The binder in this run covers a patch of helix, strand and loop on a nuclear receptor domain-containing protein from Strongyloidea nematodes. The patch mixes exposed hydrophobic side chains with charged ones and stretches of accessible backbone. The binder is a nanobody, which reaches this surface mainly through its CDR2 and CDR3 loops.

Target sequence: MNRSSPATMNIITAAELKNEDHRCLVCGAQATGFHFDAQSCSACAAFFRRTVSLKKKFICIANRSDCQVHYTMHQICRACRFEKCLKAGMNRDGMCS

Starting nanobody: QVQLVESGGGVVQTGDSLMLSCTVSGHTFSTSRLGWFRQTPRKQREFVAAIQAGGGIAIYGNSVKGRFTVSRDNAKNMVYLRMNSLKPEDTAVYFCAVARRRTLGWLSESNYAYWGQGTQVTVSS

Backbone model:
Amino acid sequence: MNRSSPATMNIITAAELKNEDHRCLVCGAQATGFHFDAQSCSACAAFFRRTVSLKKKFICIANRSDCQVHYTMHQICRACRFEKCLKAGMNRDGMCS
Amino acid sequence: QVQLVESGGGVVQTGDSLMLSCTVSGHTFSTSRLGWFRQTPRKQREFVAAIQAGGGIAIYGNSVKGRFTVSRDNAKNMVYLRMNSLKPEDTAVYFCAVARRRTLGWLSESNYAYWGQGTQVTVSS
């Protein structure tokens, strides 16, 4: 039997594990579900929806496409945020009716 | 029937690199999140790394971050774990797994529906 006892590890409660594990793949805020097939927060979901629906194009101001995208930042590069939405697996098929 | 087969395990020295492979059959690979876990005899399976269906996002356990890289090849239905700077503490049986669809979370065994049989990695000092 290969099952180890919970007492032999640093134990995280089920609630604590869920909080640490349920982060938005785009910005790190608490995820509210699967939006457009990706674990994400509602803000990033809304951003993706608007960007695709309105066919917006963004250019990375640093011109390197490697800006940090995190919910605690004052400014988030919109180009890098959208790129991260795509890398997280967000897709227009989830908008299909 | 979903089947996962890990390969590439073996005995290596501290500081060495090793690459594990996992072939996934009987499943829609390209839409699945995939993970790697490891287990020593007296412990529960520990989360190592996971990769999103599109391949653009990977998540790593704290003990391997910066040393291990997970990647996938959707054309070959394969997921890989590149392990650099190996330590004796990395000695374990390594498992690949397919996540449950549309279930939030990556880090827990319960987030994963299908598992391989594992491949042994042993890192000697």
């Amino acid at each position: 039997m290969n099952r180890s006892s919970p007492a032999t590890m640093n134990i995280i409660t089920a609630a604590e594990l869920k909080n640490e594990d349920h982060r938005c793949l785009v910005c790190g805020a608490q995820a509210t579900g699967f939006h457009f097939d990706a674990q994400s927060c509602s803000a990033c979901a809304a951003f993706f929806r608007r960007t695709v629906s309105l066919k917006k194009k963004f250019i990375c101001i640093a011109n390197r496409s490697d800006c940090q995208v995190h919910y605690t930042m004052h400014q988030i590069c919109r180009a890098c945020r959208f790129e991260k939405c795509l890398k997280a697996g967000m897709n227009r098929d989830g908008m299909c009716s | 029937q979903v089947q996962l087969v890990e390969s590439g395990g073996g005995v290596v020295q501290t500081g060495d690199s090793l690459m594990l492979s996992c072939t996934v059959s009987g499943h829609t690979f390209s839409t699945s999140r995939l993970g790697w876990f490891r287990q020593t005899p007296r412990k529960q399976r520990e989360f190592v790394a996971a990769i999103q269906a599109g391949g653009g996002i990977a998540i790593y356990g704290n003990s391997v971050k910066g040393r291990f890289t997970v990647s996938r090849d959707n054309a070959k239905n394969m997921v890989y774990l590149r392990m650099n700077s190996l330590k004796p503490e990395d000695t374990a049986v390594y498992f690949c797994a397919v996540a449950r669809r549309r279930t939030l979370g990556w880090l827990s065994e319960s987030n994963y529906a299908y598992w391989g049989q594992g491949t042994q990695v042993t890192v000697s000092s």

Every structure and binding outcome here comes from computation, and none has been measured. Residues are numbered sequentially along each chain, not by an antibody scheme. Each trial mutates the working design, the best nanobody so far, and its mutations are kept only if they improve the prediction.

## Trial 1: Ile59→Leu + Gly105→Arg

Set against the starting nanobody, the Ile59→Leu + Gly105→Arg variant is predicted to bind far worse. Ile59 in CDR2 only grazes the target's Leu25, while Gly105 in CDR3 hydrogen-bonds through its backbone to the target's Gln39. The variant cannot be placed reliably on the target. Arginine may crowd a spot that suits glycine, but either mutation could be responsible.

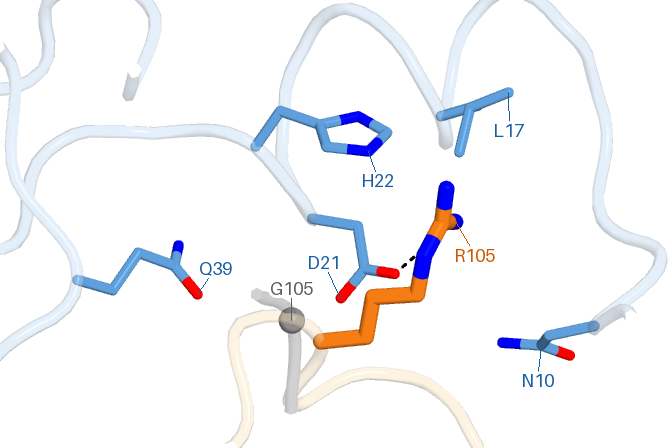
Gly105→Arg near the target's Asp21, His22 and Gln39, with the old side chain in gray, the new one in orange and target residues in blue. These views use one predicted model apiece and draw its polar contacts as dashes; a bond that most other predictions lack is treated as absent in the text.

## Trial 2: Leu104→Ala

All told, Leu104→Ala is expected to weaken binding greatly. Leu104 in CDR3 nestles against the target's His22, Gly33, Phe34 and Gln39, and its backbone hydrogen-bonds to His22. With alanine, no dependable binding mode emerges. Alanine could still offer that backbone bond, so the loss of leucine's hydrophobic bulk is the likely cause.

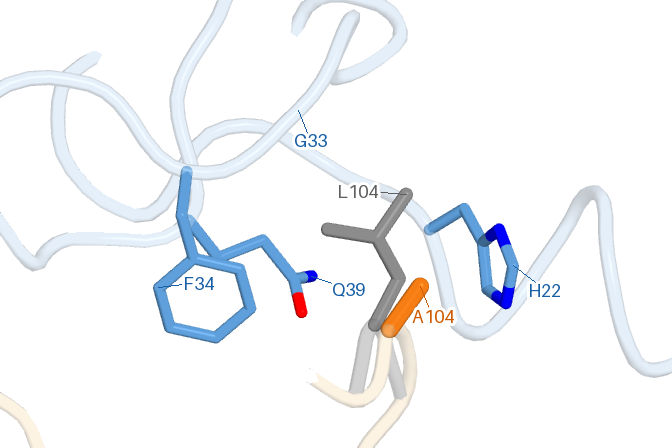
Leu104→Ala laid onto the earlier pose, beside the target's His22, Gly33, Phe34 and Gln39.

## Trial 3: Arg33→Asn + Ile59→Leu

Honestly, Arg33→Asn + Ile59→Leu looks like a big step backward in predicted binding. Arg33 in CDR1 brushes the target's Phe34 and Gln39, and Ile59 brushes its Leu25. Such light contacts do not explain why the variant's position becomes uncertain. Leu59 has now appeared in two poor variants, but never alone.

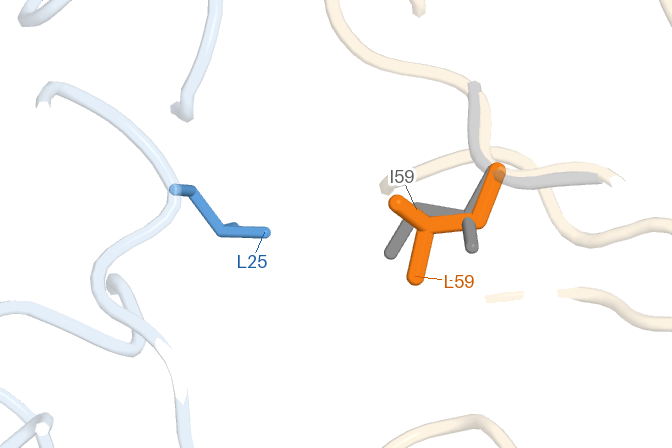
Ile59→Leu laid onto the earlier pose, beside the target's Leu25.

## Trial 4: Arg33→Val + Leu104→Gln

Next to the working design, Arg33→Val + Leu104→Gln has far inferior predicted binding. No convincing complex forms in the model. Glutamine is close to leucine in size, but it brings a polar amide to the spot between the target's His22 and Phe34. That is plausibly costly, though shortening the nanobody's Arg33 may also contribute.

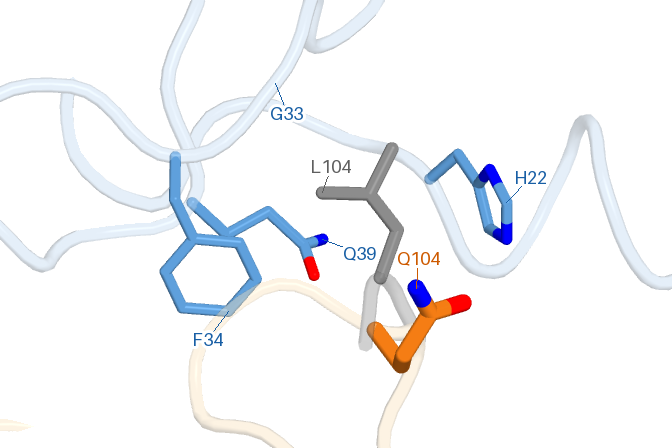
Leu104→Gln laid onto the earlier pose, with the target's His22, Gly33, Phe34 and Gln39.

## Trial 5: Ala53→Pro + Ile57→Leu

On balance, the Ala53→Pro + Ile57→Leu variant is predicted to bind more strongly, and it becomes the working design. Both positions are in CDR2. Ala53 has no steady contact, whereas Pro53 lightly touches the target's Lys87, Ala88 and Gly89. Leu57 keeps isoleucine's contacts with Lys87 and Ala88, reaches Leu25 as well, and forms a backbone-to-backbone hydrogen bond with Lys87.

The whole nanobody shifts. Its Arg33 settles against the target's Phe34 and its Trp106 against Asp21, while Gln52 loses a hydrogen bond to the Ala88 backbone and Leu107 leaves Leu17. Proline may stiffen the loop and leucine may fit better, but their effects cannot be separated.

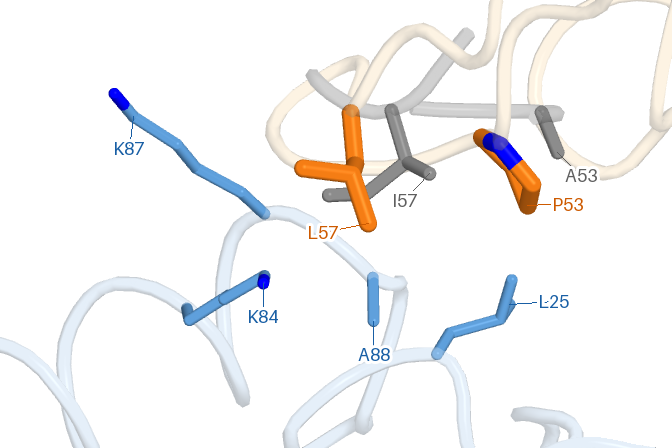
Ile57→Leu and Ala53→Pro with the target's Leu25, Lys84, Lys87 and Ala88.

## Trial 6: Gly55→Leu + Arg102→Val + Leu104→Gln

The Gly55→Leu + Arg102→Val + Leu104→Gln mutant looks like a major setback for modelled binding. In the working design, Gly55 in CDR2 shares a backbone hydrogen bond with the target's Leu86. Arg102 in CDR3 lies against the target's Phe34, hydrogen-bonds to its backbone and forms a salt bridge with Asp37. The mutant has no well-defined position. Valine cannot make that salt bridge and Leu104 is lost again, so there are several suspects.

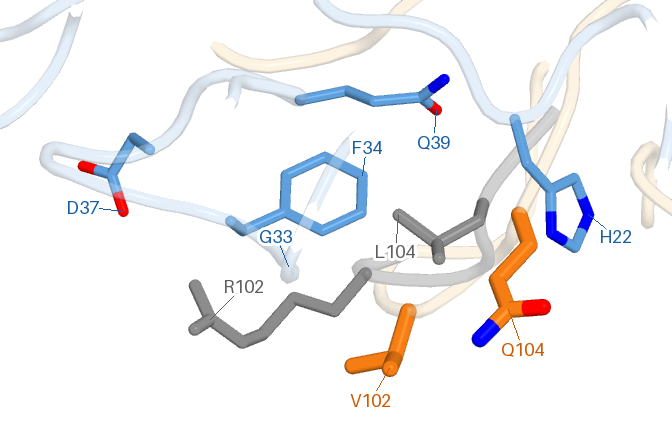
Leu104→Gln and Arg102→Val laid onto the earlier pose, near the target's His22, Phe34, Asp37 and Gln39.

## Trial 7: Leu107→Arg

Compared with the working design, Leu107→Arg is computed to bind far worse. Leu107 in CDR3 rests against the target's Glu20 and Asp21, with a backbone hydrogen bond to Asp21. Those acids might seem to invite arginine, yet the variant finds no reliable placement. A compact hydrophobic side chain apparently suits this spot better than a complementary charge.

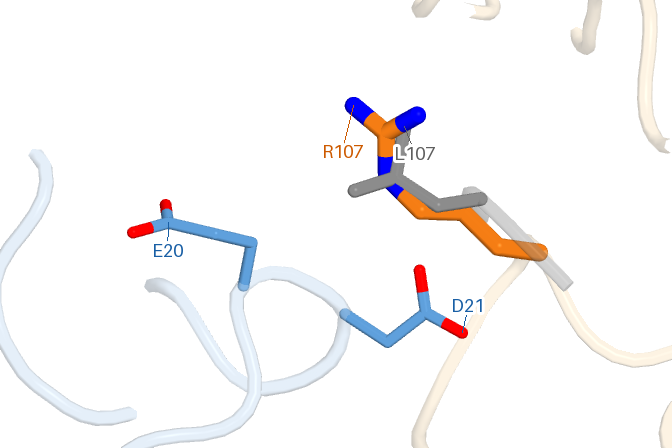
Leu107→Arg beside the target's Glu20 and Asp21.

## Trial 8: Thr103→Ile

Overall, Thr103→Ile is predicted to strengthen binding, and it joins the working design. Thr103 in CDR3 skims the target's Phe34 and Gln39, and isoleucine skims only Phe34. The contacts do not explain the gain. Isoleucine keeps threonine's branched shape without the hydroxyl, which might suit the aromatic neighbor or steady the loop.

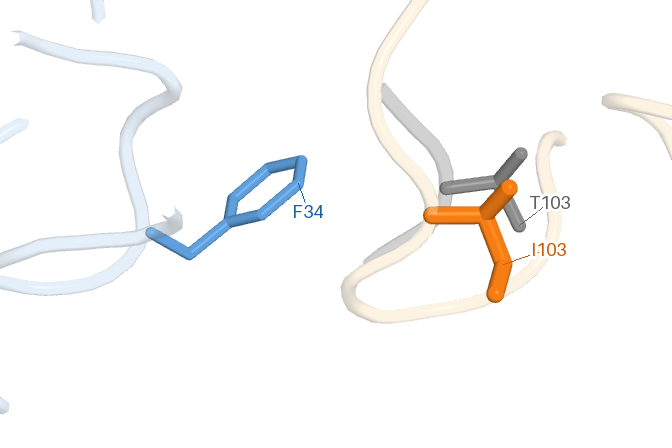
Thr103→Ile beside the target's Phe34.

## Trial 9: Arg33→Tyr

Arg33→Tyr looks like a large loss in predicted binding. Arg33 now lies against the target's Phe34, and tyrosine could in principle pair ring with ring. Instead, the model cannot settle on a complex. This mutation stands alone, so position 33 itself matters, perhaps for arginine's flexible reach or its charge.

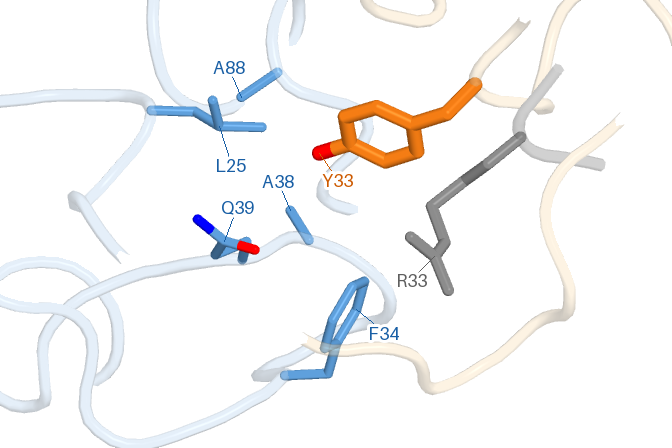
Arg33→Tyr among the target's Leu25, Phe34, Ala38, Gln39 and Ala88.

## Trial 10: Gly55→Leu + Leu107→Arg

Set beside the working design, Gly55→Leu + Leu107→Arg shows inferior predicted binding. Leu55 rests on the target's Leu86 and Lys87, but glycine's backbone bond to Leu86 disappears, as does the one from the nanobody's Gly56 to Lys87. Arg107 keeps leucine's contact and backbone bond with the target's Asp21 and adds a salt bridge to it. An exposed salt bridge competes with water and often yields little, so it may not make up for what is lost.

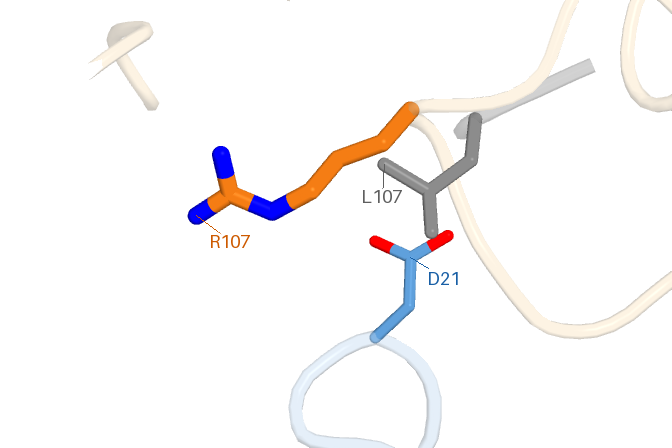
Leu107→Arg next to the target's Asp21.

## Trial 11: Arg102→Thr + Leu104→Thr + Trp106→Arg

Taken together, Arg102→Thr + Leu104→Thr + Trp106→Arg are expected to make binding much weaker. Trp106 in CDR3 covers the target's Asp21, Leu25 and Gln39, and hydrogen-bonds to Asp21 through its backbone. The variant replaces that ring, the arginine that pairs with Asp37 and the leucine beside Phe34, and no trustworthy arrangement remains. Losing Leu104 could be enough, so this says little about position 106.

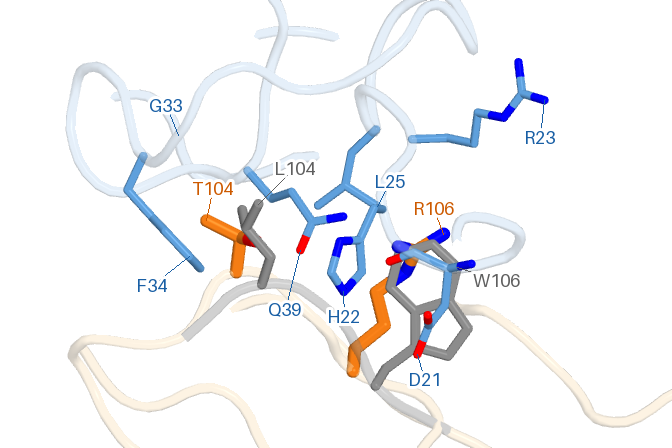
Trp106→Arg and Leu104→Thr laid onto the earlier pose, near the target's Asp21, His22, Leu25, Phe34 and Gln39.

## Trial 12: Gly105→Tyr

Frankly, Gly105→Tyr looks like a long step backward for computed binding. Gly105 holds the target's Gln39 by a backbone hydrogen bond, and with tyrosine the nanobody has no clear position. The loop probably needs either the close approach or the unusual backbone angles that glycine allows.

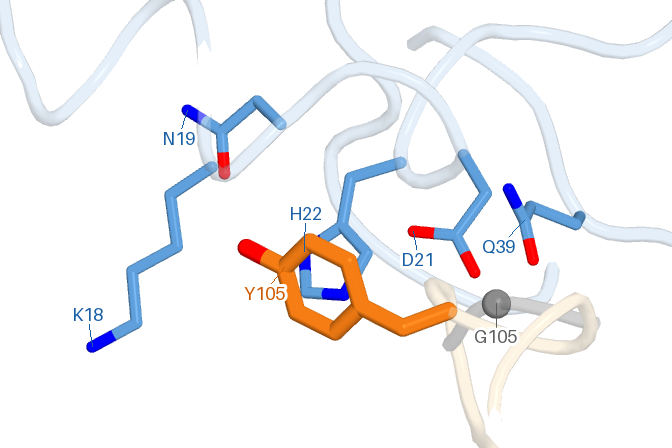
Gly105→Tyr laid onto the earlier pose, near the target's Lys18, Asn19, Asp21, His22 and Gln39.

## Trial 13: Arg33→Val + Gly105→Thr

Against the working design, Arg33→Val + Gly105→Thr is predicted to be far inferior. The mutations disturb residues that touch the target's Phe34 and Gln39, respectively, and the modelled complex becomes unreliable. Even modest threonine may be too much at position 105, but with Arg33 also gone, this trial cannot tell.

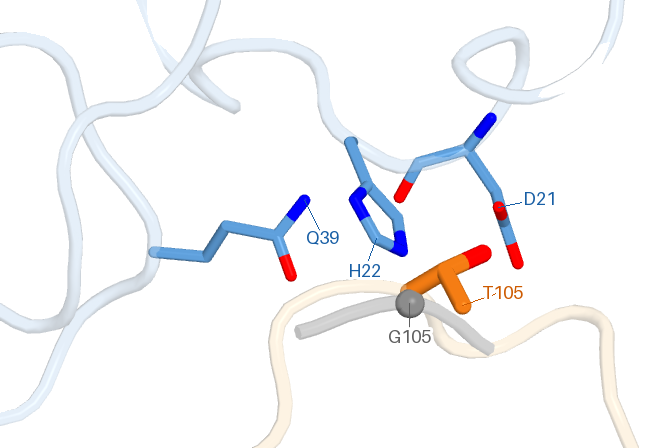
Gly105→Thr laid onto the earlier pose, beside the target's Asp21, His22 and Gln39.

## Trial 14: Pro53→Lys + Arg102→Trp

All in all, the Pro53→Lys + Arg102→Trp variant binds much more weakly in the prediction. Trp102 gives up arginine's salt bridge with the target's Asp37 and its bond to the Phe34 backbone, and only grazes Phe34. Lys53 takes over the salt bridge, touches Gly89 and hydrogen-bonds to its backbone.

The nanobody moves, too. Its Gln52 regains the bond to the target's Ala88 but leaves Leu25, and Gly55 and Gly56 lose their backbone bonds to Leu86 and Lys87. Reaching Asp37 from CDR2 may pull that loop out of place.

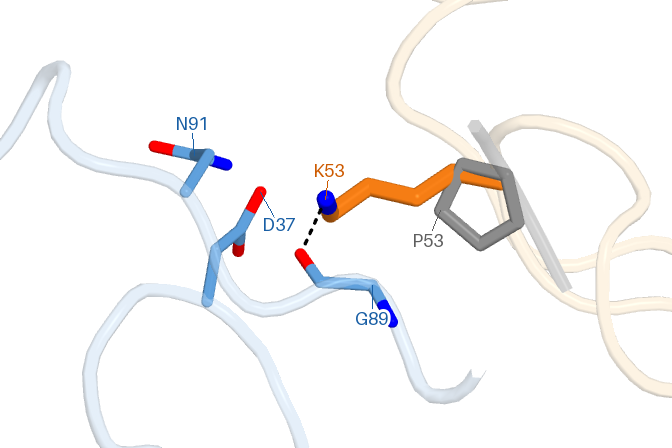
Pro53→Lys with the old binder laid onto the new pose, near the target's Asp37, Gly89 and Asn91.

## Trial 15: Gln52→Met + Gly55→Leu + Trp106→Ile

Gln52→Met + Gly55→Leu + Trp106→Ile looks like an improvement in predicted binding, and all three are carried forward. Met52 in CDR2 touches the target's Leu25 and Ala88 as glutamine does, but offers them a nonpolar side chain. Leu55 leans on Leu86 and Lys87, this time keeping the backbone bond to Leu86, although Gly56 loses its bond to Lys87.

Ile106 gives up tryptophan's side-chain contacts and keeps the backbone bond to the target's Asp21, while the nanobody's Leu107 returns to Leu17. The big ring appears dispensable in this combination, though no single mutation can take the credit.

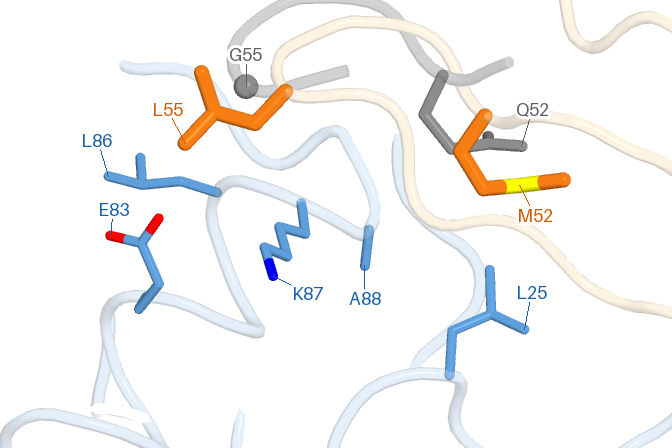
Gln52→Met and Gly55→Leu with the target's Leu25, Glu83, Leu86, Lys87 and Ala88.

## Trial 16: Met52→Gln + Ile106→Trp

Held up to the working design, Met52→Gln + Ile106→Trp is predicted to bind worse. This reverses two of the previous mutations and leaves Leu55. Gln52 still touches the target's Leu25 and Ala88, and Trp106 regains Asp21 and Leu25. However, Leu55 loses its backbone bond to Leu86, and Leu107 slips off Leu17. Met52, Ile106 or both therefore contribute, perhaps by letting their neighbors seat properly.

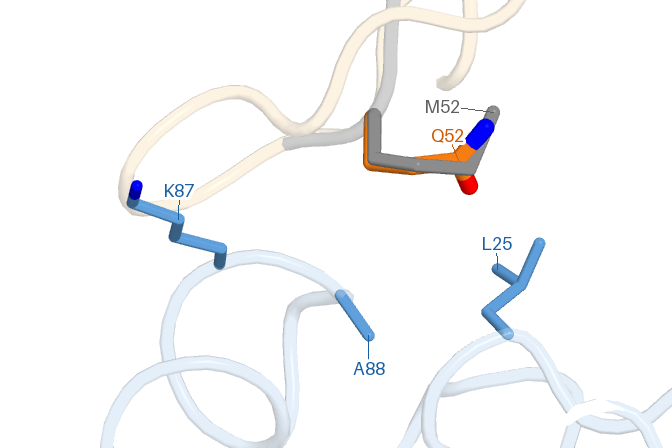
Met52→Gln beside the target's Leu25, Lys87 and Ala88.

## Trial 17: Leu57→Asp

All told, Leu57→Asp is computed to weaken binding sharply. Leu57 lies against the target's Leu25, Lys87 and Ala88 and bonds to the Lys87 backbone, while aspartate holds no steady contact. The nanobody shifts, bringing Leu55 to the target's Lys84 and Ile106 to Asp21, but Met52 leaves Ala88 and Leu55 loses Leu86 altogether. Despite the nearby lysine, this site seems to want hydrocarbon more than a negative charge.

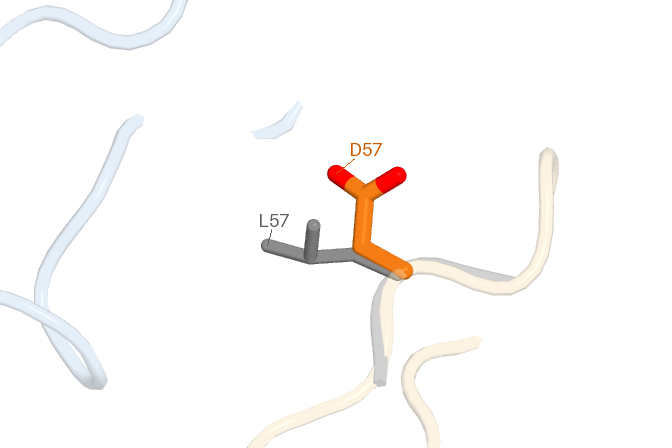
Leu57→Asp with the old binder laid onto the new pose and no target residue close enough to draw.

## Trial 18: Leu57→Val

Honestly, Leu57→Val looks like a big step down in predicted binding. Valine is hydrophobic, yet the variant cannot be positioned with any certainty. It is shorter than leucine and branches closer to the backbone, so it may fail to span the target's Leu25, Lys87 and Ala88. The original isoleucine, which branches the same way, also falls short of Leu25.

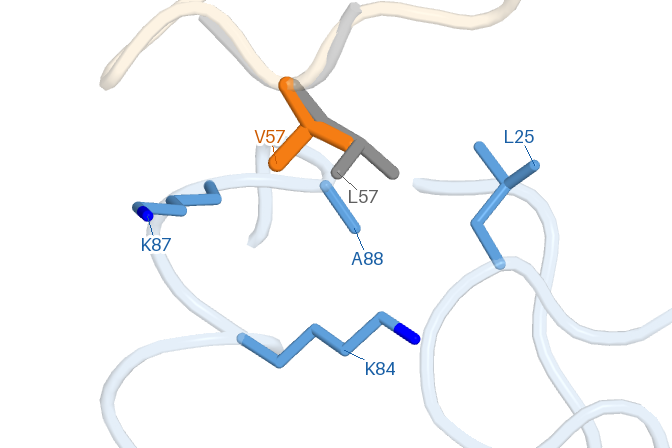
Leu57→Val laid onto the earlier pose, with the target's Leu25, Lys84, Lys87 and Ala88.

## The resulting nanobody

The best design overall comes from trial 15 and carries Gln52→Met + Ala53→Pro + Gly55→Leu + Ile57→Leu + Thr103→Ile + Trp106→Ile. It is predicted to bind far better than the start, though confidence in its modelled interface is only moderate.

Final sequence: QVQLVESGGGVVQTGDSLMLSCTVSGHTFSTSRLGWFRQTPRKQREFVAAIMPGLGLAIYGNSVKGRFTVSRDNAKNMVYLRMNSLKPEDTAVYFCAVARRRILGILSESNYAYWGQGTQVTVSS

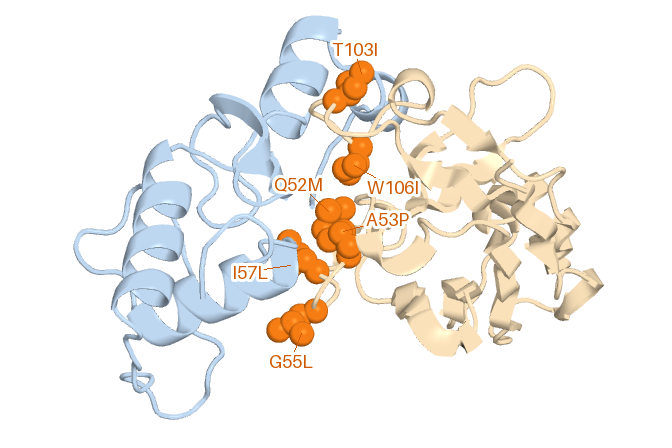
The final complex, with the target in pale blue, the nanobody in pale orange and the mutated side chains as orange spheres.

## What this target wants

The predictions favor a hydrophobic CDR2 over the target's Leu25 and its Leu86 to Ala88 stretch, with backbone hydrogen bonds to Leu86 and Lys87. The nanobody's Leu57 is the clearest requirement. Met52, Pro53 and Leu55 accompany it, though each is supported only in combination.

In CDR3, they favor Leu104 against the target's His22, Gly33, Phe34 and Gln39, Gly105 with its backbone on Gln39, and Leu107 against Leu17 and Asp21. Isoleucine helps at 103 and is accommodated at 106, where the backbone holds Asp21. Arg33 and Arg102 flank the target's Phe34, with Arg102 also pairing with Asp37. Both are best kept, although Arg102 is never changed alone.

The predictions argue against smaller or polar residues at 57 and 104, a side chain at 105, and new charges in place of well-seated leucines. Both variants that show a new salt bridge fare worse, so on this surface nonpolar fit and intact backbone bonds appear to be the better guide.